Researcher: The target is integrase from Pseudomonadota, possibly only one domain of it. Target sequence: MNIEILLKRSVPGAKKTVEDHIARGQRIAEAIQKNFNISEPWQWQAKHLRWMLQGWANKFSLATQKDYWRTARVLASALDHWPDWEPYLRGQWSPHGVGGRPAKLARGRTDKSKD
The starting antibody, each chain numbered straight through from its first residue: VH: EVQLQQSGPELVQPGASVKISCKTSGYTFTKYPMHWVKQSHGKSLEWIGGIDPLEGEISYKQSFKDKATLTVDKSSSTAYMELNSLTSEDSAVYYCATDIYDYWGQGTLVTVSA VL: DILLTQSPAILSVSPGERVSFSCRASQSVINFLHWFQQRINGSPRLLIEYASKLASGIPSRFSGSGSGTDFTLTINSVESEDIADYYCQQDYNIPETFGSGTKLEIK
Structures and binding effects alike are computed here, not measured. The first candidate carries two swaps in CDR-H2, VH L54→M and VH E55→D. What happens?

Modeller: Predicted affinity decreases by a large margin, so the starting design remains the best design so far. There, VH L54 packs against target A23 and R27, while VH E55 forms a salt bridge with R24 and touches T64, with target D67's like charge close by. The new side chains have no reliable modelled placement. Both swaps keep the general character, nonpolar and acidic, so chemistry alone doesn't explain the drop, and the pair can't be separated.

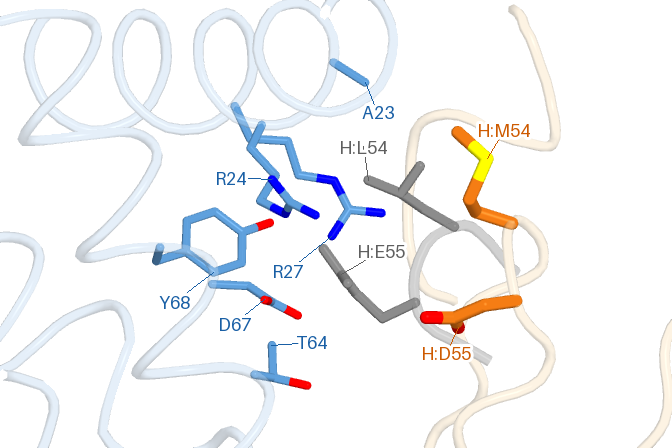
VH L54→M and E55→D laid onto the earlier design's pose, with the old side chains gray, the new ones orange and target residues including A23, R24, R27 and T64 blue. Only one of the repeated predictions is pictured each time, with dashes for its possible hydrogen bonds; the text follows the consensus of the predictions, so the two can differ.

Researcher: Next, two swaps in VL: F32→D in CDR-L1 and N93→D in CDR-L3.

Modeller: Together they are predicted to diminish binding severely, and the starting design is kept. VL F32 rests on target W51, G55 and W56; VL N93 hydrogen-bonds to N58. Neither new aspartate can be placed with confidence. A charge at position 32, facing two tryptophans, is a likely problem, though the share owed to N93→D is unknown.

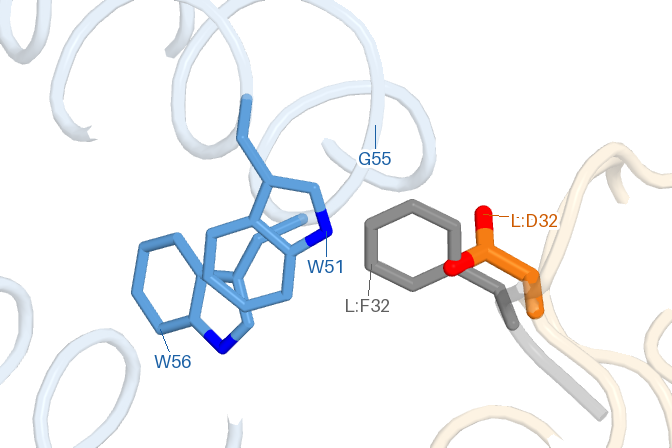
VL F32→D laid onto the earlier design's pose, beside target W51, G55 and W56.

Researcher: Now VH L54→S, combined with VL N93→L.

Modeller: The predicted effect is strongly negative, and nothing is carried forward. Leucine's packing on target A23 and R27 and asparagine's hydrogen bond to N58 are the contacts at stake, and the model gives no dependable view of what replaces them. Serine is smaller and more polar than leucine, which may cost packing, but the two swaps come as a pair.

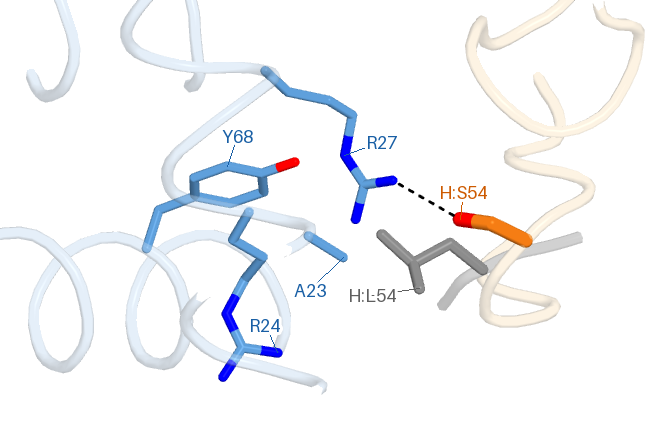
VH L54→S near target A23, R24, R27 and Y68.

Researcher: A single swap in CDR-H2: VH E57→D.

Modeller: Predicted binding stays about the same, so the best design so far doesn't change. E57 packs on target F60 and hydrogen-bonds to S61, including its backbone, and to T64. D57 keeps all those hydrogen bonds but loses the F60 packing, and VL Y92 no longer packs on N58. Aspartate is shorter yet still acidic, which probably explains why the polar contacts survive.

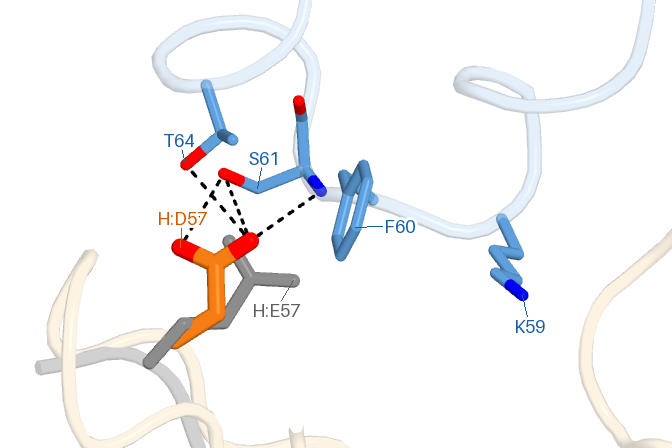
VH E57→D near target K59, F60, S61 and T64.

Researcher: Then VH E55→L, which exchanges an acid for a nonpolar side chain.

Modeller: Little moves here either: predicted affinity is roughly level, and the starting design stays in place. L55 gives up the salt bridge with target R24 and the contact with T64, and packs on D20 and R24 instead. Elsewhere, VH L54 loses its packing on A23 and R27, while VL E96 gains a salt bridge with K59. Leaving the neighborhood of D67's like charge may offset part of the loss.

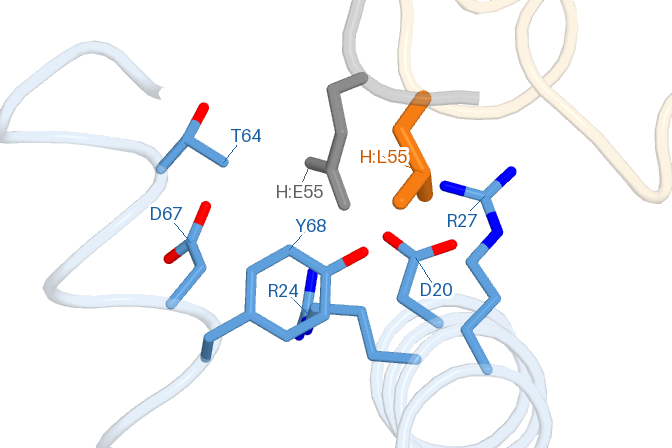
VH E55→L near target D20, R24, R27, T64, D67 and Y68.

Researcher: Back to position 54, alone this time: VH L54→Q.

Modeller: This swap is predicted to diminish binding greatly, so L54 is retained. It is the only change, so the loss belongs to it. Leucine packs on target A23 and R27; glutamine gets no trustworthy pose. A polar side chain probably suits this packing site poorly.

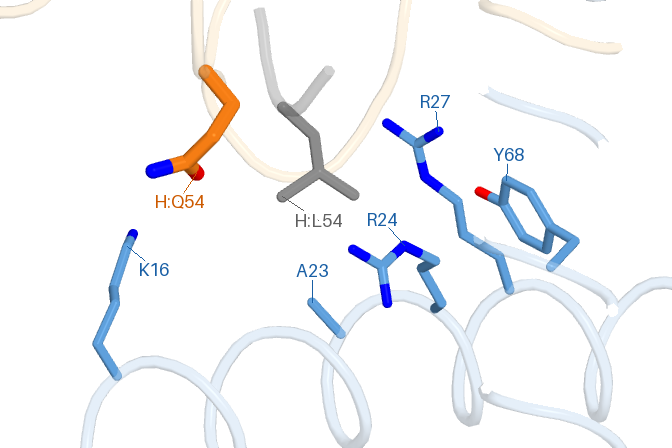
VH L54→Q laid onto the earlier design's pose, near target K16, A23, R24, R27 and Y68.

Researcher: In CDR-H3, VH I100→S.

Modeller: No clear shift in predicted binding, and the best design so far keeps I100. Isoleucine packs on target K34, whereas S100 hydrogen-bonds to it. VH T30 also loses its backbone hydrogen bond to R27. One kind of contact with K34 may simply stand in for the other.

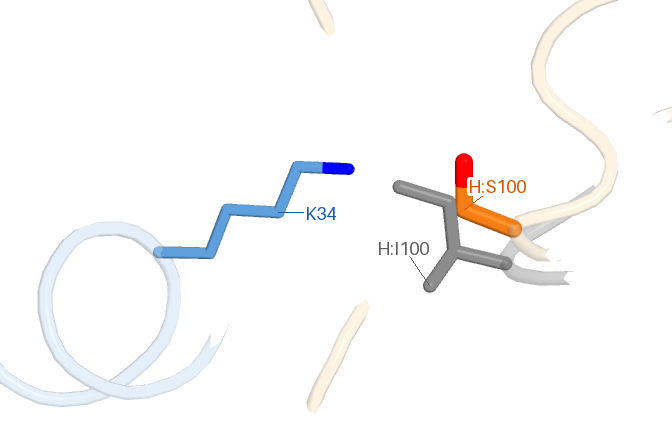
VH I100→S beside target K34.

Researcher: Another pair, across the chains: VH E55→D with VL Y92→F.

Modeller: Predicted affinity decreases sharply, and the pair is dropped. E55 has its salt bridge with target R24; VL Y92, in CDR-L3, packs on G55 and N58 and makes a backbone hydrogen bond to N58. The model is unsure where either replacement sits. Both swaps are conservative, and the contacts don't show which one does the damage.

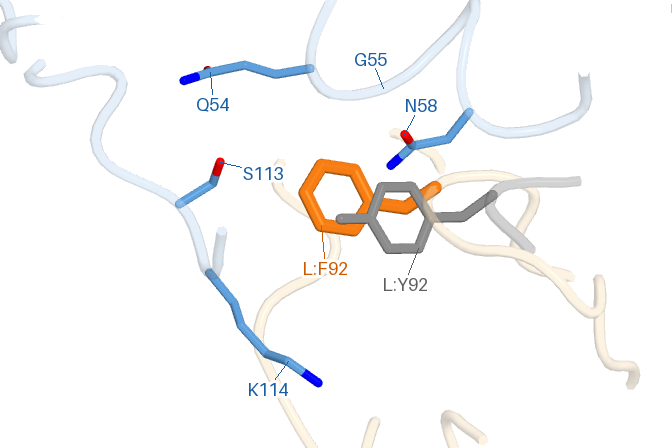
VL Y92→F near target Q54, G55, N58, S113 and K114.

Researcher: Two neighbors in CDR-H1: VH Y32→K and VH P33→I.

Modeller: The predicted effect is negative and large; the starting design still leads. Y32 packs on target E30 and hydrogen-bonds to it, and P33 packs on R27. No firm placement emerges for K32 or I33. Lysine could attract E30 by charge but lacks tyrosine's aromatic ring, a possible cost, though P33→I may be equally responsible.

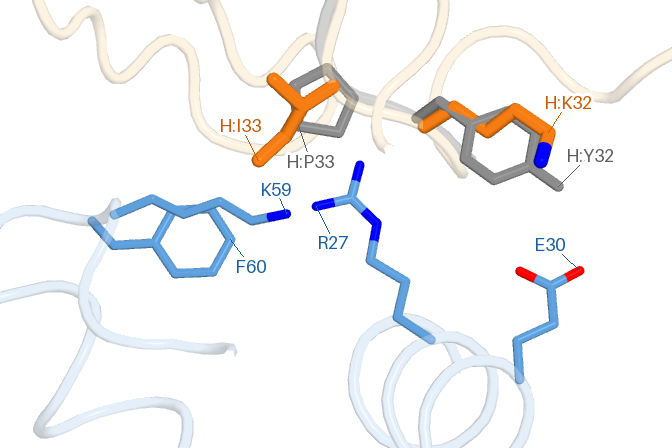
VH Y32→K and P33→I near target R27, E30, K59 and F60.

Researcher: VH E57→D again, now with VL K53→N in CDR-L2.

Modeller: This pair is predicted to boost binding, and both swaps are carried forward in a new best design. D57 keeps the hydrogen bonds to target S61 and T64 without the F60 packing. K53 packs on N35 and hydrogen-bonds to its backbone; N53 hydrogen-bonds to the backbones of K34 and N35. Because D57 alone made no clear difference, N53 probably matters, by itself or with D57. Removing a positive charge near K34 may help.

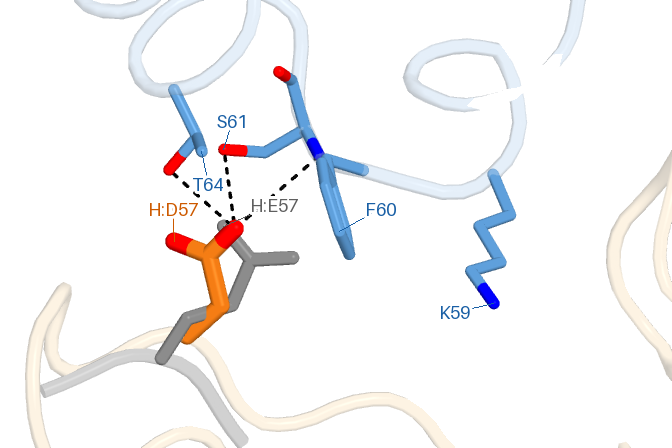
VH E57→D near target K59, F60, S61 and T64.

Researcher: On that design, two tyrosines in VL lose their hydroxyls: Y50→F in CDR-L2 and Y92→F in CDR-L3.

Modeller: Predicted binding is plainly weaker, so both tyrosines stay. F50 still packs on target K34, N35 and W51. F92 keeps the packing on G55 and the backbone hydrogen bond to N58, but no longer packs on N58. That small change hardly accounts for the result. Losing polar hydroxyls may contribute, but the pair doesn't say at which position.

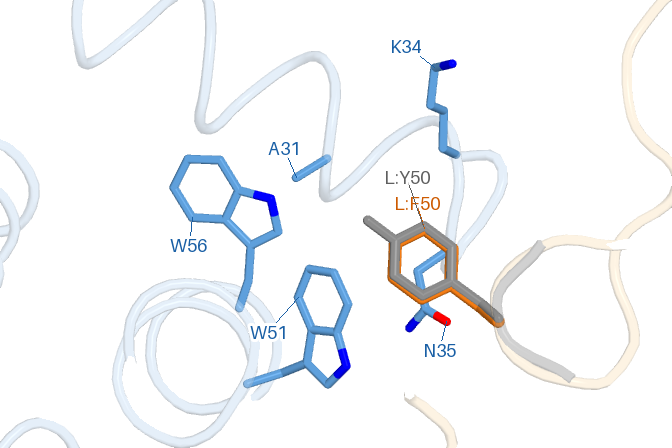
VL Y50→F near target A31, K34, N35, W51 and W56.

Researcher: Position 55 once more: VH E55→R.

Modeller: A steep fall in predicted affinity, and E55 remains. In the current best design it makes a salt bridge with target R24 and packs on R24, T64 and Y68. The arginine has no confident pose. Its positive charge would probably repel R24, which the uncharged leucine tested earlier wouldn't do.

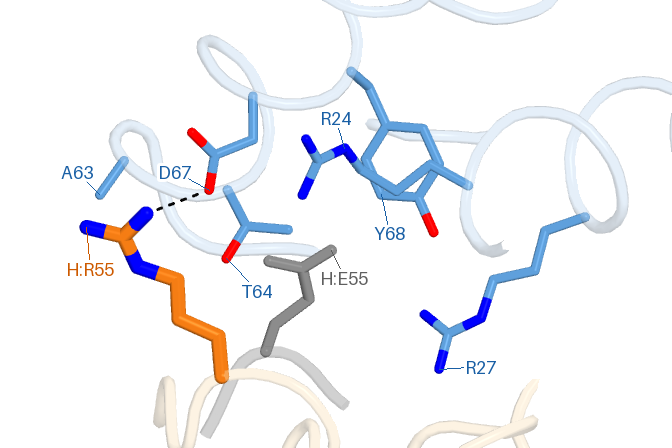
VH E55→R near target R24, R27, A63, T64, D67 and Y68.

Researcher: VL N53→Y, at one of the positions just changed.

Modeller: It is predicted to diminish binding heavily; N53 is kept. Asparagine hydrogen-bonds to the backbones of target K34 and N35, and the model can't settle tyrosine there. The much larger side chain may not fit where a small polar one does.

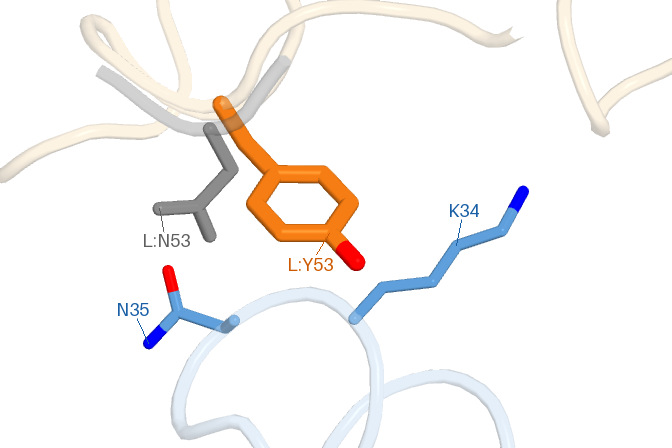
VL N53→Y near target K34 and N35.

Researcher: VL Y92→N, as a lone swap.

Modeller: Far weaker predicted binding, so Y92 stays. N92 retains the backbone hydrogen bond to target N58 but loses the packing on G55 and N58. VL N93 also loses its hydrogen bond to N58, while VH E55 gains one to Y68. The missing aromatic ring is the likeliest cause, since the backbone contact survives.

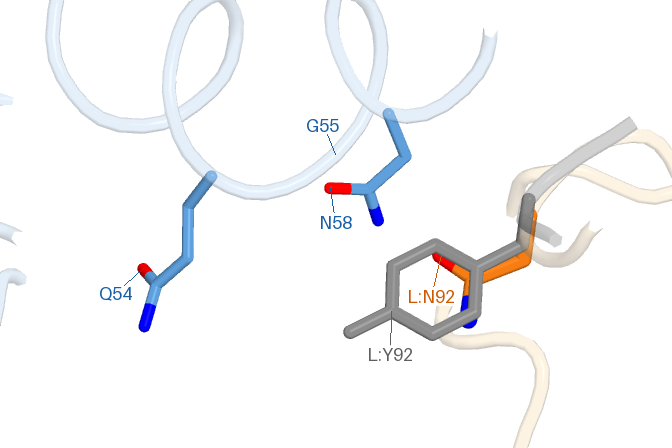
VL Y92→N near target Q54, G55 and N58.

Researcher: VL F32→S, also alone.

Modeller: Predicted affinity decreases, though less drastically than in the last case, and F32 is retained. Phenylalanine packs on target W51, G55 and W56; serine has only a faint contact with G55. Losing a large aromatic side chain beside two tryptophans fits the drop.

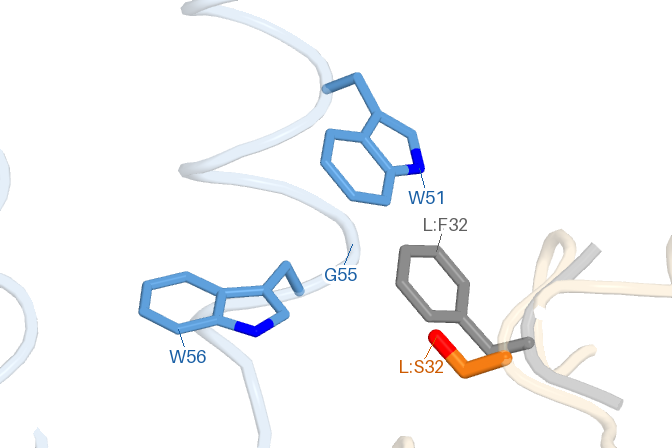
VL F32→S near target W51, G55 and W56.

Researcher: VH I100→P in CDR-H3.

Modeller: The predicted effect is positive, and P100 joins D57 and N53 in the new best design. Proline still packs on target K34. Around it, VH D99 adds packing on K59 and VH E55 a hydrogen bond to Y68, but VL D91 loses its salt bridge with K59, and VL Y92 and N93 lose contacts with N58. This mixed exchange doesn't explain the gain; proline's stiffer backbone may help.

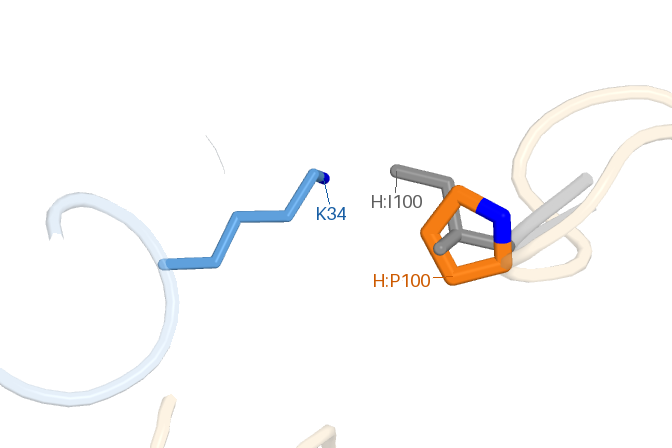
VH I100→P beside target K34.

Researcher: On top of that, VH L54→P with VL F32→Y.

Modeller: Together they are predicted to weaken binding severely, and neither is kept. L54 packs on target A23 and R27, F32 on W51, G55 and W56. Neither new side chain is placed reliably. Tyrosine stays aromatic but adds a polar hydroxyl, and proline changes the backbone's freedom; their effects can't be told apart.

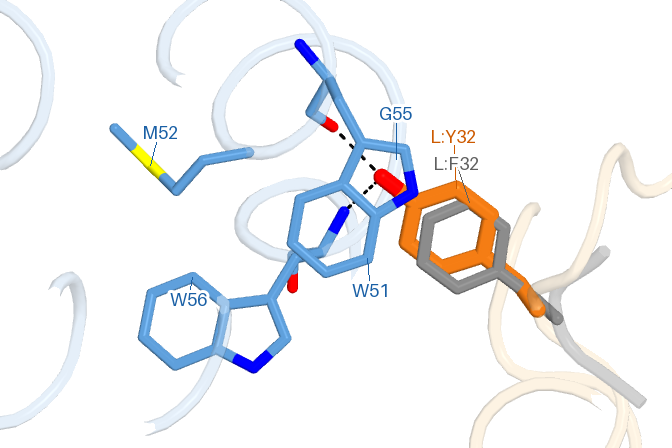
VL F32→Y near target W51, M52, G55 and W56.

Researcher: Which design finishes best?

Modeller: The one with VH E57→D, VH I100→P and VL K53→N, whose predicted binding is far stronger than the start's. Final sequence: VH: EVQLQQSGPELVQPGASVKISCKTSGYTFTKYPMHWVKQSHGKSLEWIGGIDPLEGDISYKQSFKDKATLTVDKSSSTAYMELNSLTSEDSAVYYCATDPYDYWGQGTLVTVSA VL: DILLTQSPAILSVSPGERVSFSCRASQSVINFLHWFQQRINGSPRLLIEYASNLASGIPSRFSGSGSGTDFTLTINSVESEDIADYYCQQDYNIPETFGSGTKLEIK

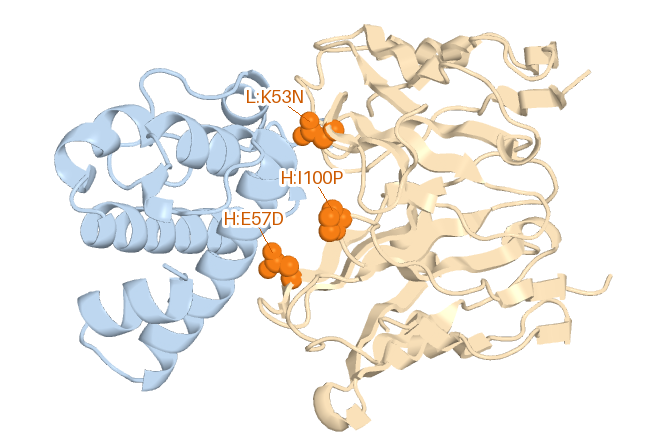
The whole final complex, with the target pale blue, the binder pale orange and the side chains that differ from the start shown as orange spheres.

Researcher: So what does this target want from a binder?

Modeller: The predictions favor a nonpolar leucine at VH 54, against target A23 and R27. Glutamine fails there by itself; methionine, serine and proline fail only in pairs, so their own effects are less certain.

At VH 55, near R24, glutamate or leucine is tolerated, but arginine is best avoided. Aspartate appears only in failing pairs. At VH 57, a short acid holds S61 and T64 as well as a longer one does.

At VH 100, by K34, proline is favored, while isoleucine and serine come out about even. Acids at VH 52, 99 and 102 pair with R27, K59 and K34 in the final model, but no swap tests them.

In VL, position 32 favors phenylalanine beside W51 and W56. Serine is worse, and aspartate and tyrosine fail in company. Position 92 favors tyrosine: asparagine is much worse, and phenylalanine appears only in losing pairs. Position 53 favors a small, polar asparagine over a bulky tyrosine, though its gain over lysine came together with VH D57.

VH 32 and 33, and VL 50 and 93, changed only alongside other residues, so their separate roles remain open.